Designing a minibinder against a SKI/SNO/DAC domain

The chemical problem at this site is a mixed surface. Helices bearing aromatic, aliphatic and small polar side chains sit beside a loop with exposed backbone, with arginines and lysines scattered across both. A binder has to cover the greasy parts without stripping water from polar groups that it cannot pair.

The target is a SKI/SNO/DAC domain-containing protein from Bilateria, possibly just one domain of it: MQAPIMHPSASSSNHVQLIEYRGAQVAAFNVEGRGALICLPQAFELFLKHFVGGLHTVYTKLKRLEIQPVVCNVEQVRILRGLGAIQPGVNRCKLIAPREFDILYADCTTSR

The starting design is a helical minibinder of 63 residues: QEESLEEKYQRMARKWKRMLKRDPRKFKRKAREMKRYYKNYDEDMLDIMEYFAAENGIIFYDD

This is the structural model for those sequences.
Amino acid sequence: MQAPIMHPSASSSNHVQLIEYRGAQVAAFNVEGRGALICLPQAFELFLKHFVGGLHTVYTKLKRLEIQPVVCNVEQVRILRGLGAIQPGVNRCKLIAPREFDILYADCTTSR
Amino acid sequence: QEESLEEKYQRMARKWKRMLKRDPRKFKRKAREMKRYYKNYDEDMLDIMEYFAAENGIIFYDD
């Protein structure tokens, strides 16, 4: 077997952690070169859903802000779903740095 | 004249809402086909589909 040593994606780890962010526990994964990145849909539900209409608006704002979230791999999505961090049936999820979410949050709450 | 991402979302969401209302089973089958097609061609479309599903309470079954 070529992979008796686990060679995870060079860009991320599948070990989920909960981090304290803005008064809540938020699921996060370490991504090589990026640090601990939080679950964007979860952070949206916790902190932004009352200021913007949906994740599609968040996505549009991130493009304008030139912030590029990291796409979760299949295993990370399964882990997040099992934790309840994302809704049932979600098959695609993105991660974002807390610093980047702070920029997004400021844009959502000050520029309307 | 290039369509903005928000305009694309609203256009597709209107189309998909009509399809879902007309035939929910057919819509879910087509959605899975579209996701397989766009997986390697158009990440924005994949994102838009997932956002639409989440906002409308739709659950896709994996292949």

Every structure and change in binding here is computed, not measured. Each trial is made from, and compared with, the best design so far, which I call the parent sequence. Swaps are always in the binder, and I flag target residues as such.

1. Y51F removes the hydroxyl from a helix 3 tyrosine that rests against target L55, H56 and Y59. After this swap, the binder is predicted to hold the target more tightly than the parent sequence does. F51 keeps the same neighbours, and binder E6 gains a backbone hydrogen bond with target T60. The patch probably suits a ring with no hydroxyl to desolvate. The swap is carried forward.

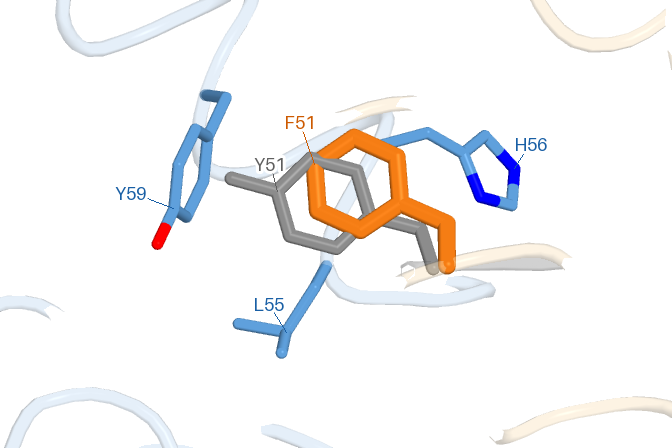
Y51F beside target L55, H56 and Y59, with the old side chain gray, the new one orange and target residues blue. Each close-up shows one of several predicted models, with close polar atoms joined by dashes; the text follows the consensus of the predictions, so the two can differ.

2. E50L/F60Y changes E50 in helix 3, which lies against target N91 and R92 and hydrogen bonds to the N91 backbone, and loop residue F60, which has its own backbone hydrogen bond with N91. Relative to the parent sequence, the pair weakens the predicted association and is dropped. No reliable bound structure emerges. Leucine cannot make glutamate's hydrogen bond, a plausible cause, though F60Y may contribute.

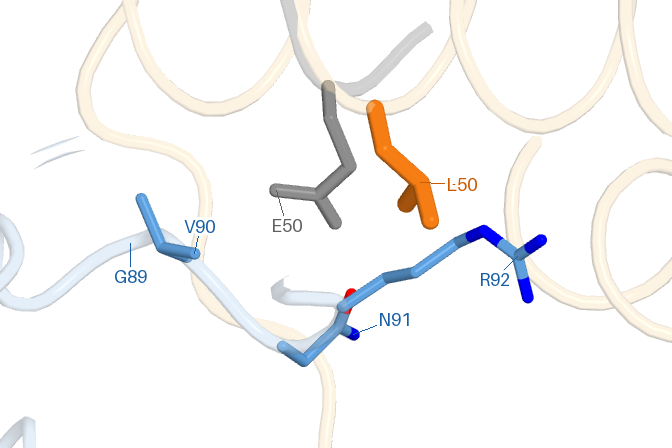
E50L with target G89, V90, N91 and R92.

3. D44L/Y61F replaces a helix 3 aspartate salt-bridged to target K63 and a loop tyrosine with no lasting contact. It leaves the modelled hold far looser, and the parent sequence stays. The binder's placement becomes uncertain. I suspect the lost charge pair, although this trial does not separate the swaps.

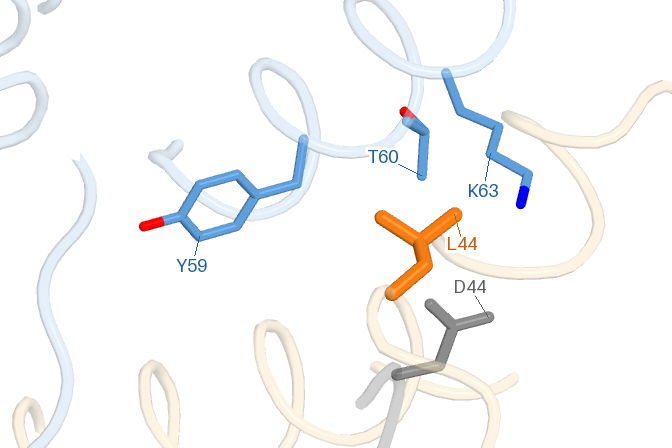
D44L with target Y59, T60 and K63.

4. D47E lengthens a helix 3 acid that sits against target Y59 and forms salt bridges with target R92 and K94. If I had to sum up the prediction in a word, it'd be worse, and by a lot. The variant has no dependable pose and is discarded. Since the charge is unchanged, the carboxylate's reach and angle probably matter.

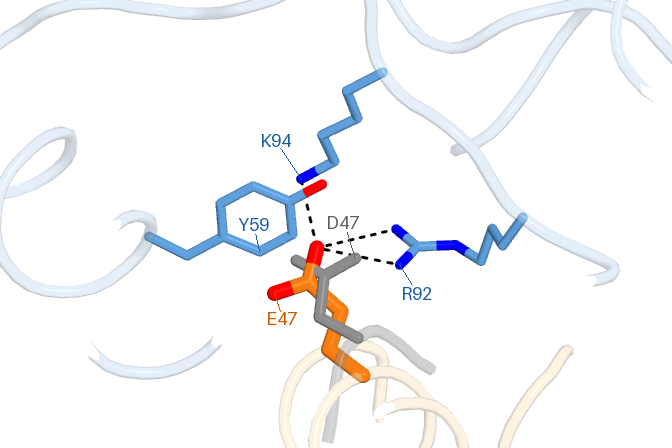
D47E with target Y59, R92 and K94.

5. K30Y/L46M/I59E/F60D spans helix 2, helix 3 and the following loop. K30 has no stable partner, while L46 touches target R92, I59 touches target G89, and F60 has its backbone bond with target N91. The computed interaction suffers, so none is kept. There is no trustworthy complex to inspect, but trading two hydrophobic loop residues for acids could disturb the packing there.

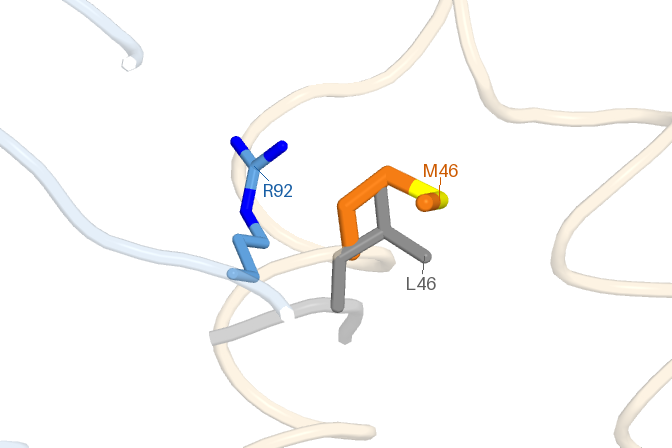
L46M with target R92.

6. F51N puts a small amide in place of the ring lying against target L55, H56 and Y59. My comment on this prediction: seems to hurt binding badly. The binder finds no convincing placement, and F51 stays. Asparagine is probably too small and polar to cover this patch.

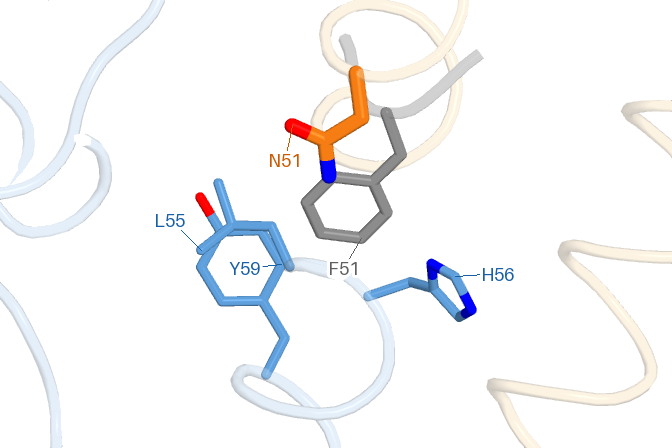
F51N with target L55, H56 and Y59.

7. Y9K replaces a helix 1 tyrosine that leans on target H56. Afterwards the binder is expected to hold on far more loosely than the parent sequence, so Y9 stays. The pose is unresolved, but a flexible cation is likely a poor substitute for a flat ring, especially near an already basic surface.

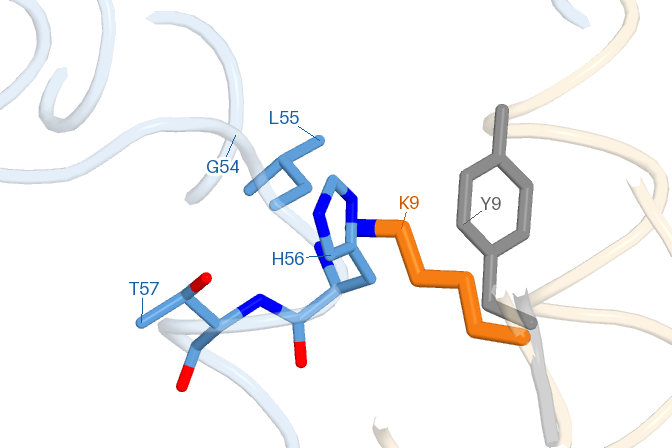
Y9K laid onto the earlier design's pose, with target G54, L55, H56 and T57.

8. E50D/F51R shortens the acid that reaches the backbone of target N91 and puts a charge where the ring meets target L55, H56 and Y59. The pair greatly weakens the predicted association, yields no clear docking geometry and is dropped. As with F51N, losing the ring may be enough, though aspartate could also fall short of the target loop.

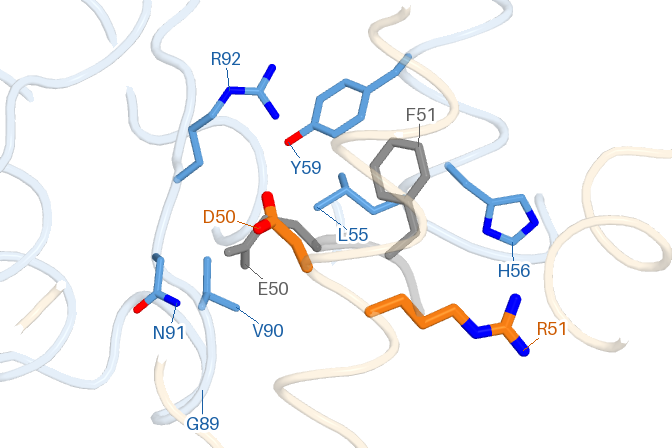
E50D/F51R with target L55, H56, Y59, G89, V90, N91 and R92.

9. D47Q/I59Q neutralizes the acid paired with target R92 and K94 and replaces the isoleucine against target G89. It leaves the computed hold much looser, with no well-defined pose, and is set aside. Lost salt bridges are a likely reason, but I59Q may share the blame.

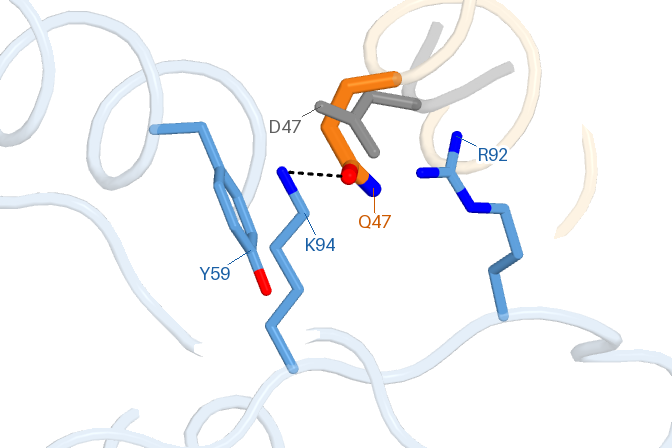
D47Q with target Y59, R92 and K94.

10. Q10E/E55K changes two neighbours of target H56: Q10 in helix 1 grazes it, and E55 in helix 3 hydrogen bonds to it. In a word, the prediction is better, and both swaps are kept. E10 now bonds to H56, while K55 forms a salt bridge with target E45. The binder shifts, bringing Y9 against target T60 and A13 against H56, and giving E43 a backbone hydrogen bond with target R92. Binder L5, E6 and L46 lose their contacts with target Y59, T60 and R92, respectively. The swaps may cooperate, one taking over the histidine as the other finds a new partner.

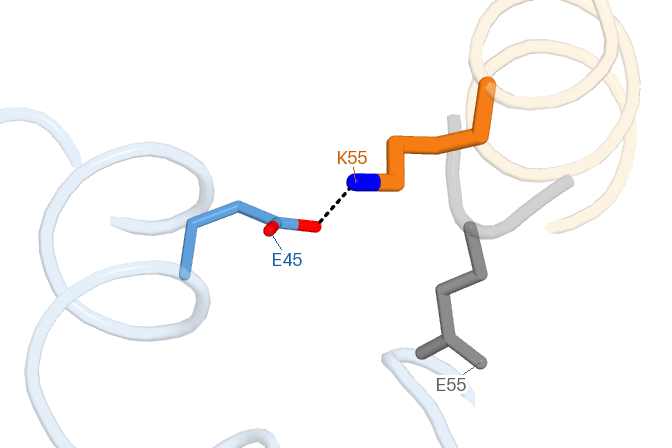
E55K with target E45, the old binder laid onto the new pose.

11. L20I changes the branching of a helix 1 side chain with no persistent target contact. The modelled interaction benefits, and I20 joins the parent sequence. It makes no stable contact either. Elsewhere, F51 gains target G54 and loses target P41, F52 meets target H56 as Y9 leaves it, and E43 loses its backbone bond. Altered helix packing is possible, but the contacts do not directly explain the gain.

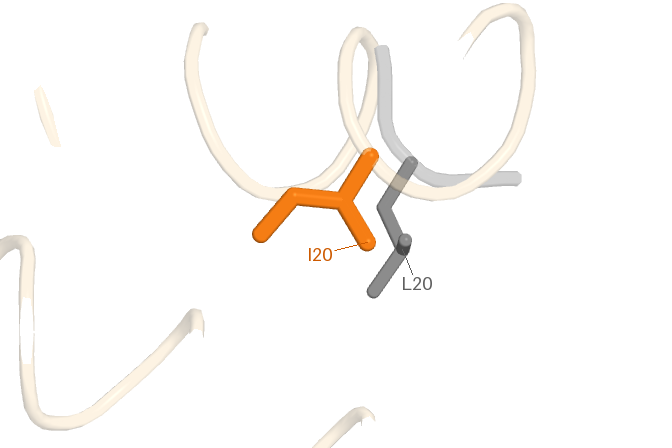
L20I, with no target residue close enough to draw.

12. Y9F/D47P alters the ring against target T60 and the aspartate that now hydrogen bonds to target Y59 and pairs with target R92. Going by the prediction, this seems to hurt binding severely, and neither swap is kept. No credible pose remains. Proline both removes the acid and tends to break helices, so it is my main suspect, though Y9F is not tested alone.

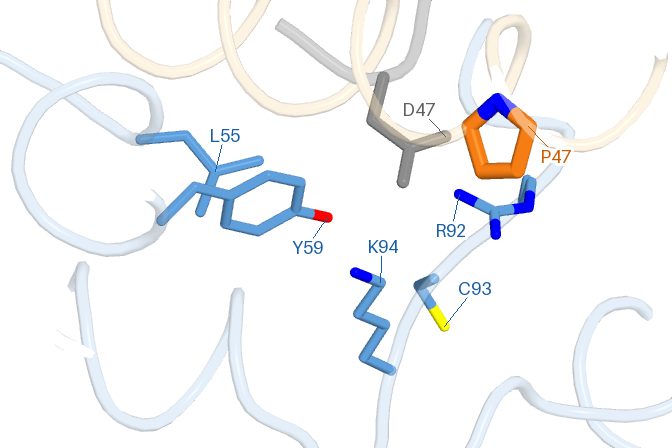
D47P laid onto the earlier design's pose, with target L55, Y59, R92, C93 and K94.

13. E33K reverses a helix 2 charge that has no regular partner on the target. After the swap, the binder is predicted to hold on about as tightly as the parent sequence, which stays unchanged. K33 finds no partner either, which probably explains the indifference.

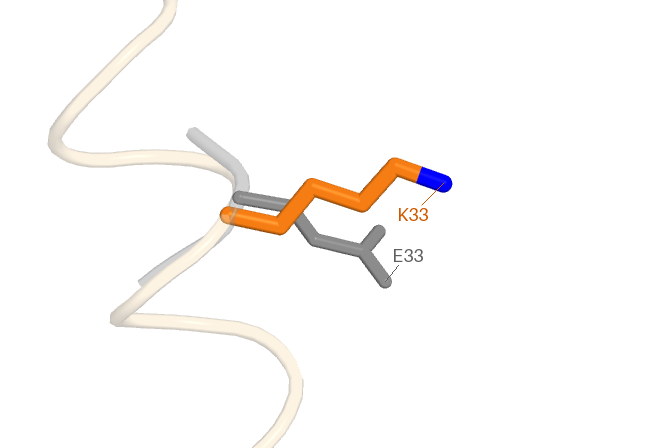
E33K, with no target residue near enough to show.

14. F60I/Y61F changes adjacent loop residues: F60 now only brushes target N91, and Y61 has no settled contact. The pair strengthens the computed association and is carried forward. I60 has no lasting contact, but F61 makes a backbone hydrogen bond with N91. Binder E10 gains a hydrogen bond to target T57, and E43 gains a backbone bond and a salt bridge with target R92. Since F61 bonds through backbone, I infer a better-seated loop. Y61F also appears in trial 3, which points further toward D44L as the trouble there.

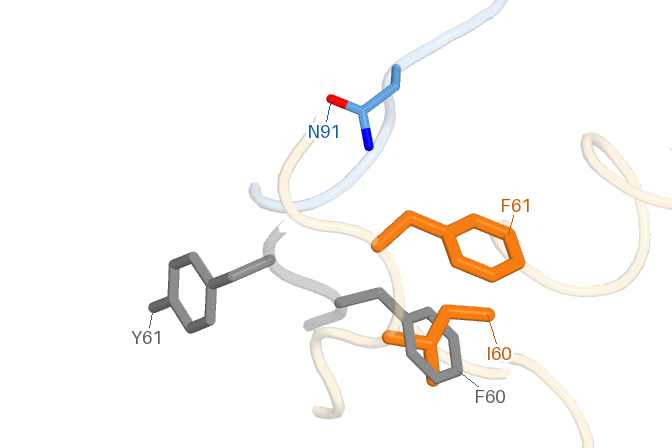
F60I/Y61F with target N91, the old binder laid onto the new pose.

15. Y9S/D44F/I48S/F61N touches several parts of the interface. Y9 lies against target H56 and T60, and I48 in helix 3 against target H56 and Y59. D44 meets target Y59 and pairs with target K63, R92 and K94, while F61 bonds with target N91. The set leaves the predicted hold far looser, without a reliable pose, and is dropped. Losing hydrophobic packing and salt bridges together is the likely cause, but no single swap can be blamed.

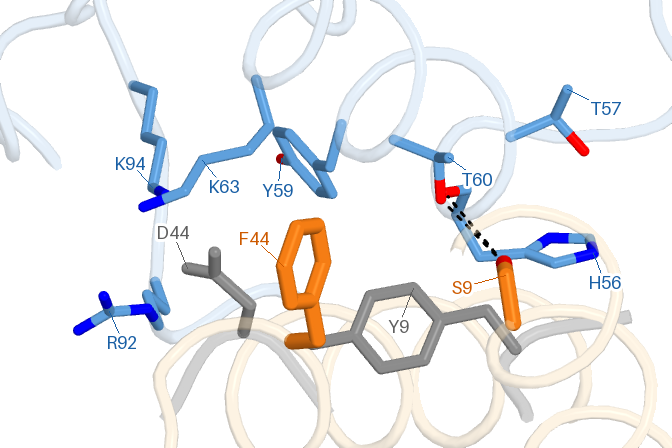
Y9S/D44F with target H56, T57, Y59, T60, K63, R92 and K94.

16. W16F/E33K/M34K/Y41N changes one residue in helix 1 and three in helix 2, none in sustained contact with the target. My word for this prediction is better, and all four are kept. The new residues make no steady contacts either, so the interface does not explain the gain. E33K alone is neutral in trial 13, suggesting that the other swaps or the combination matter, perhaps through the binder's own fold.

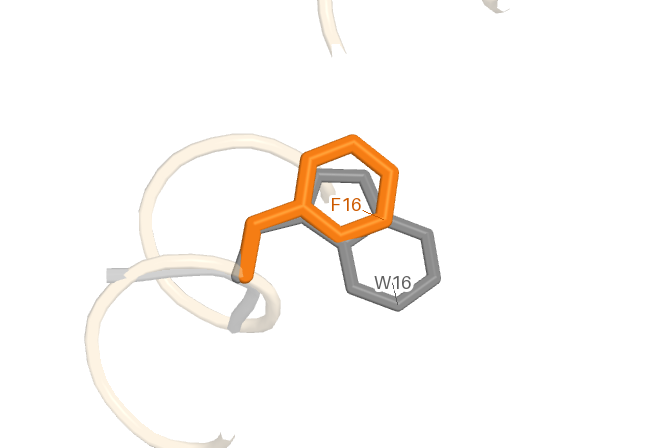
W16F, with no target residue within drawing range.

The best design overall is the one from trial 16. It carries Q10E/W16F/L20I/E33K/M34K/Y41N/Y51F/E55K/F60I/Y61F, has a confidently modelled interface, and is predicted to bind far better than the start.

Its sequence is: QEESLEEKYERMARKFKRMIKRDPRKFKRKARKKKRYYKNNDEDMLDIMEFFAAKNGIIIFDD

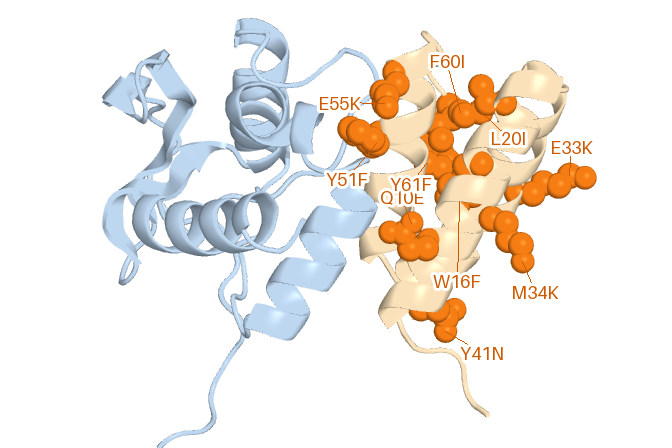
The whole final complex, with the target pale blue, the binder pale orange and side chains that differ from the start as orange spheres.

So what does this target want? The predictions favor a binder whose helix 3 presents acids to the basic patch: E43 and D47 to target R92, and D44 to target K63, R92 and K94. Position 47 appears to need aspartate specifically, and E50 supplies hydrogen bonds to target N91. Alongside these, they favor phenylalanine at 51, against target F44, G54 and L55, with binder A13, I48 and F52 around target H56.

In the final model, helix 1 adds the Y9 ring on target T60 and an E10 hydrogen bond to target T57. The binder's tail places I59 on target G89, F61 in a backbone bond with target N91, and D63 by target R78 and R81. The K55 salt bridge is not among the final contacts, so I would not rely on it. Positions outside the interface are worth varying, but the predictions argue against polar or charged replacements for the rings at 9 and 51, against removing or resizing the acids at 44, 47 and 50, and against proline within helix 3, bearing in mind that several of these warnings rest on combined swaps.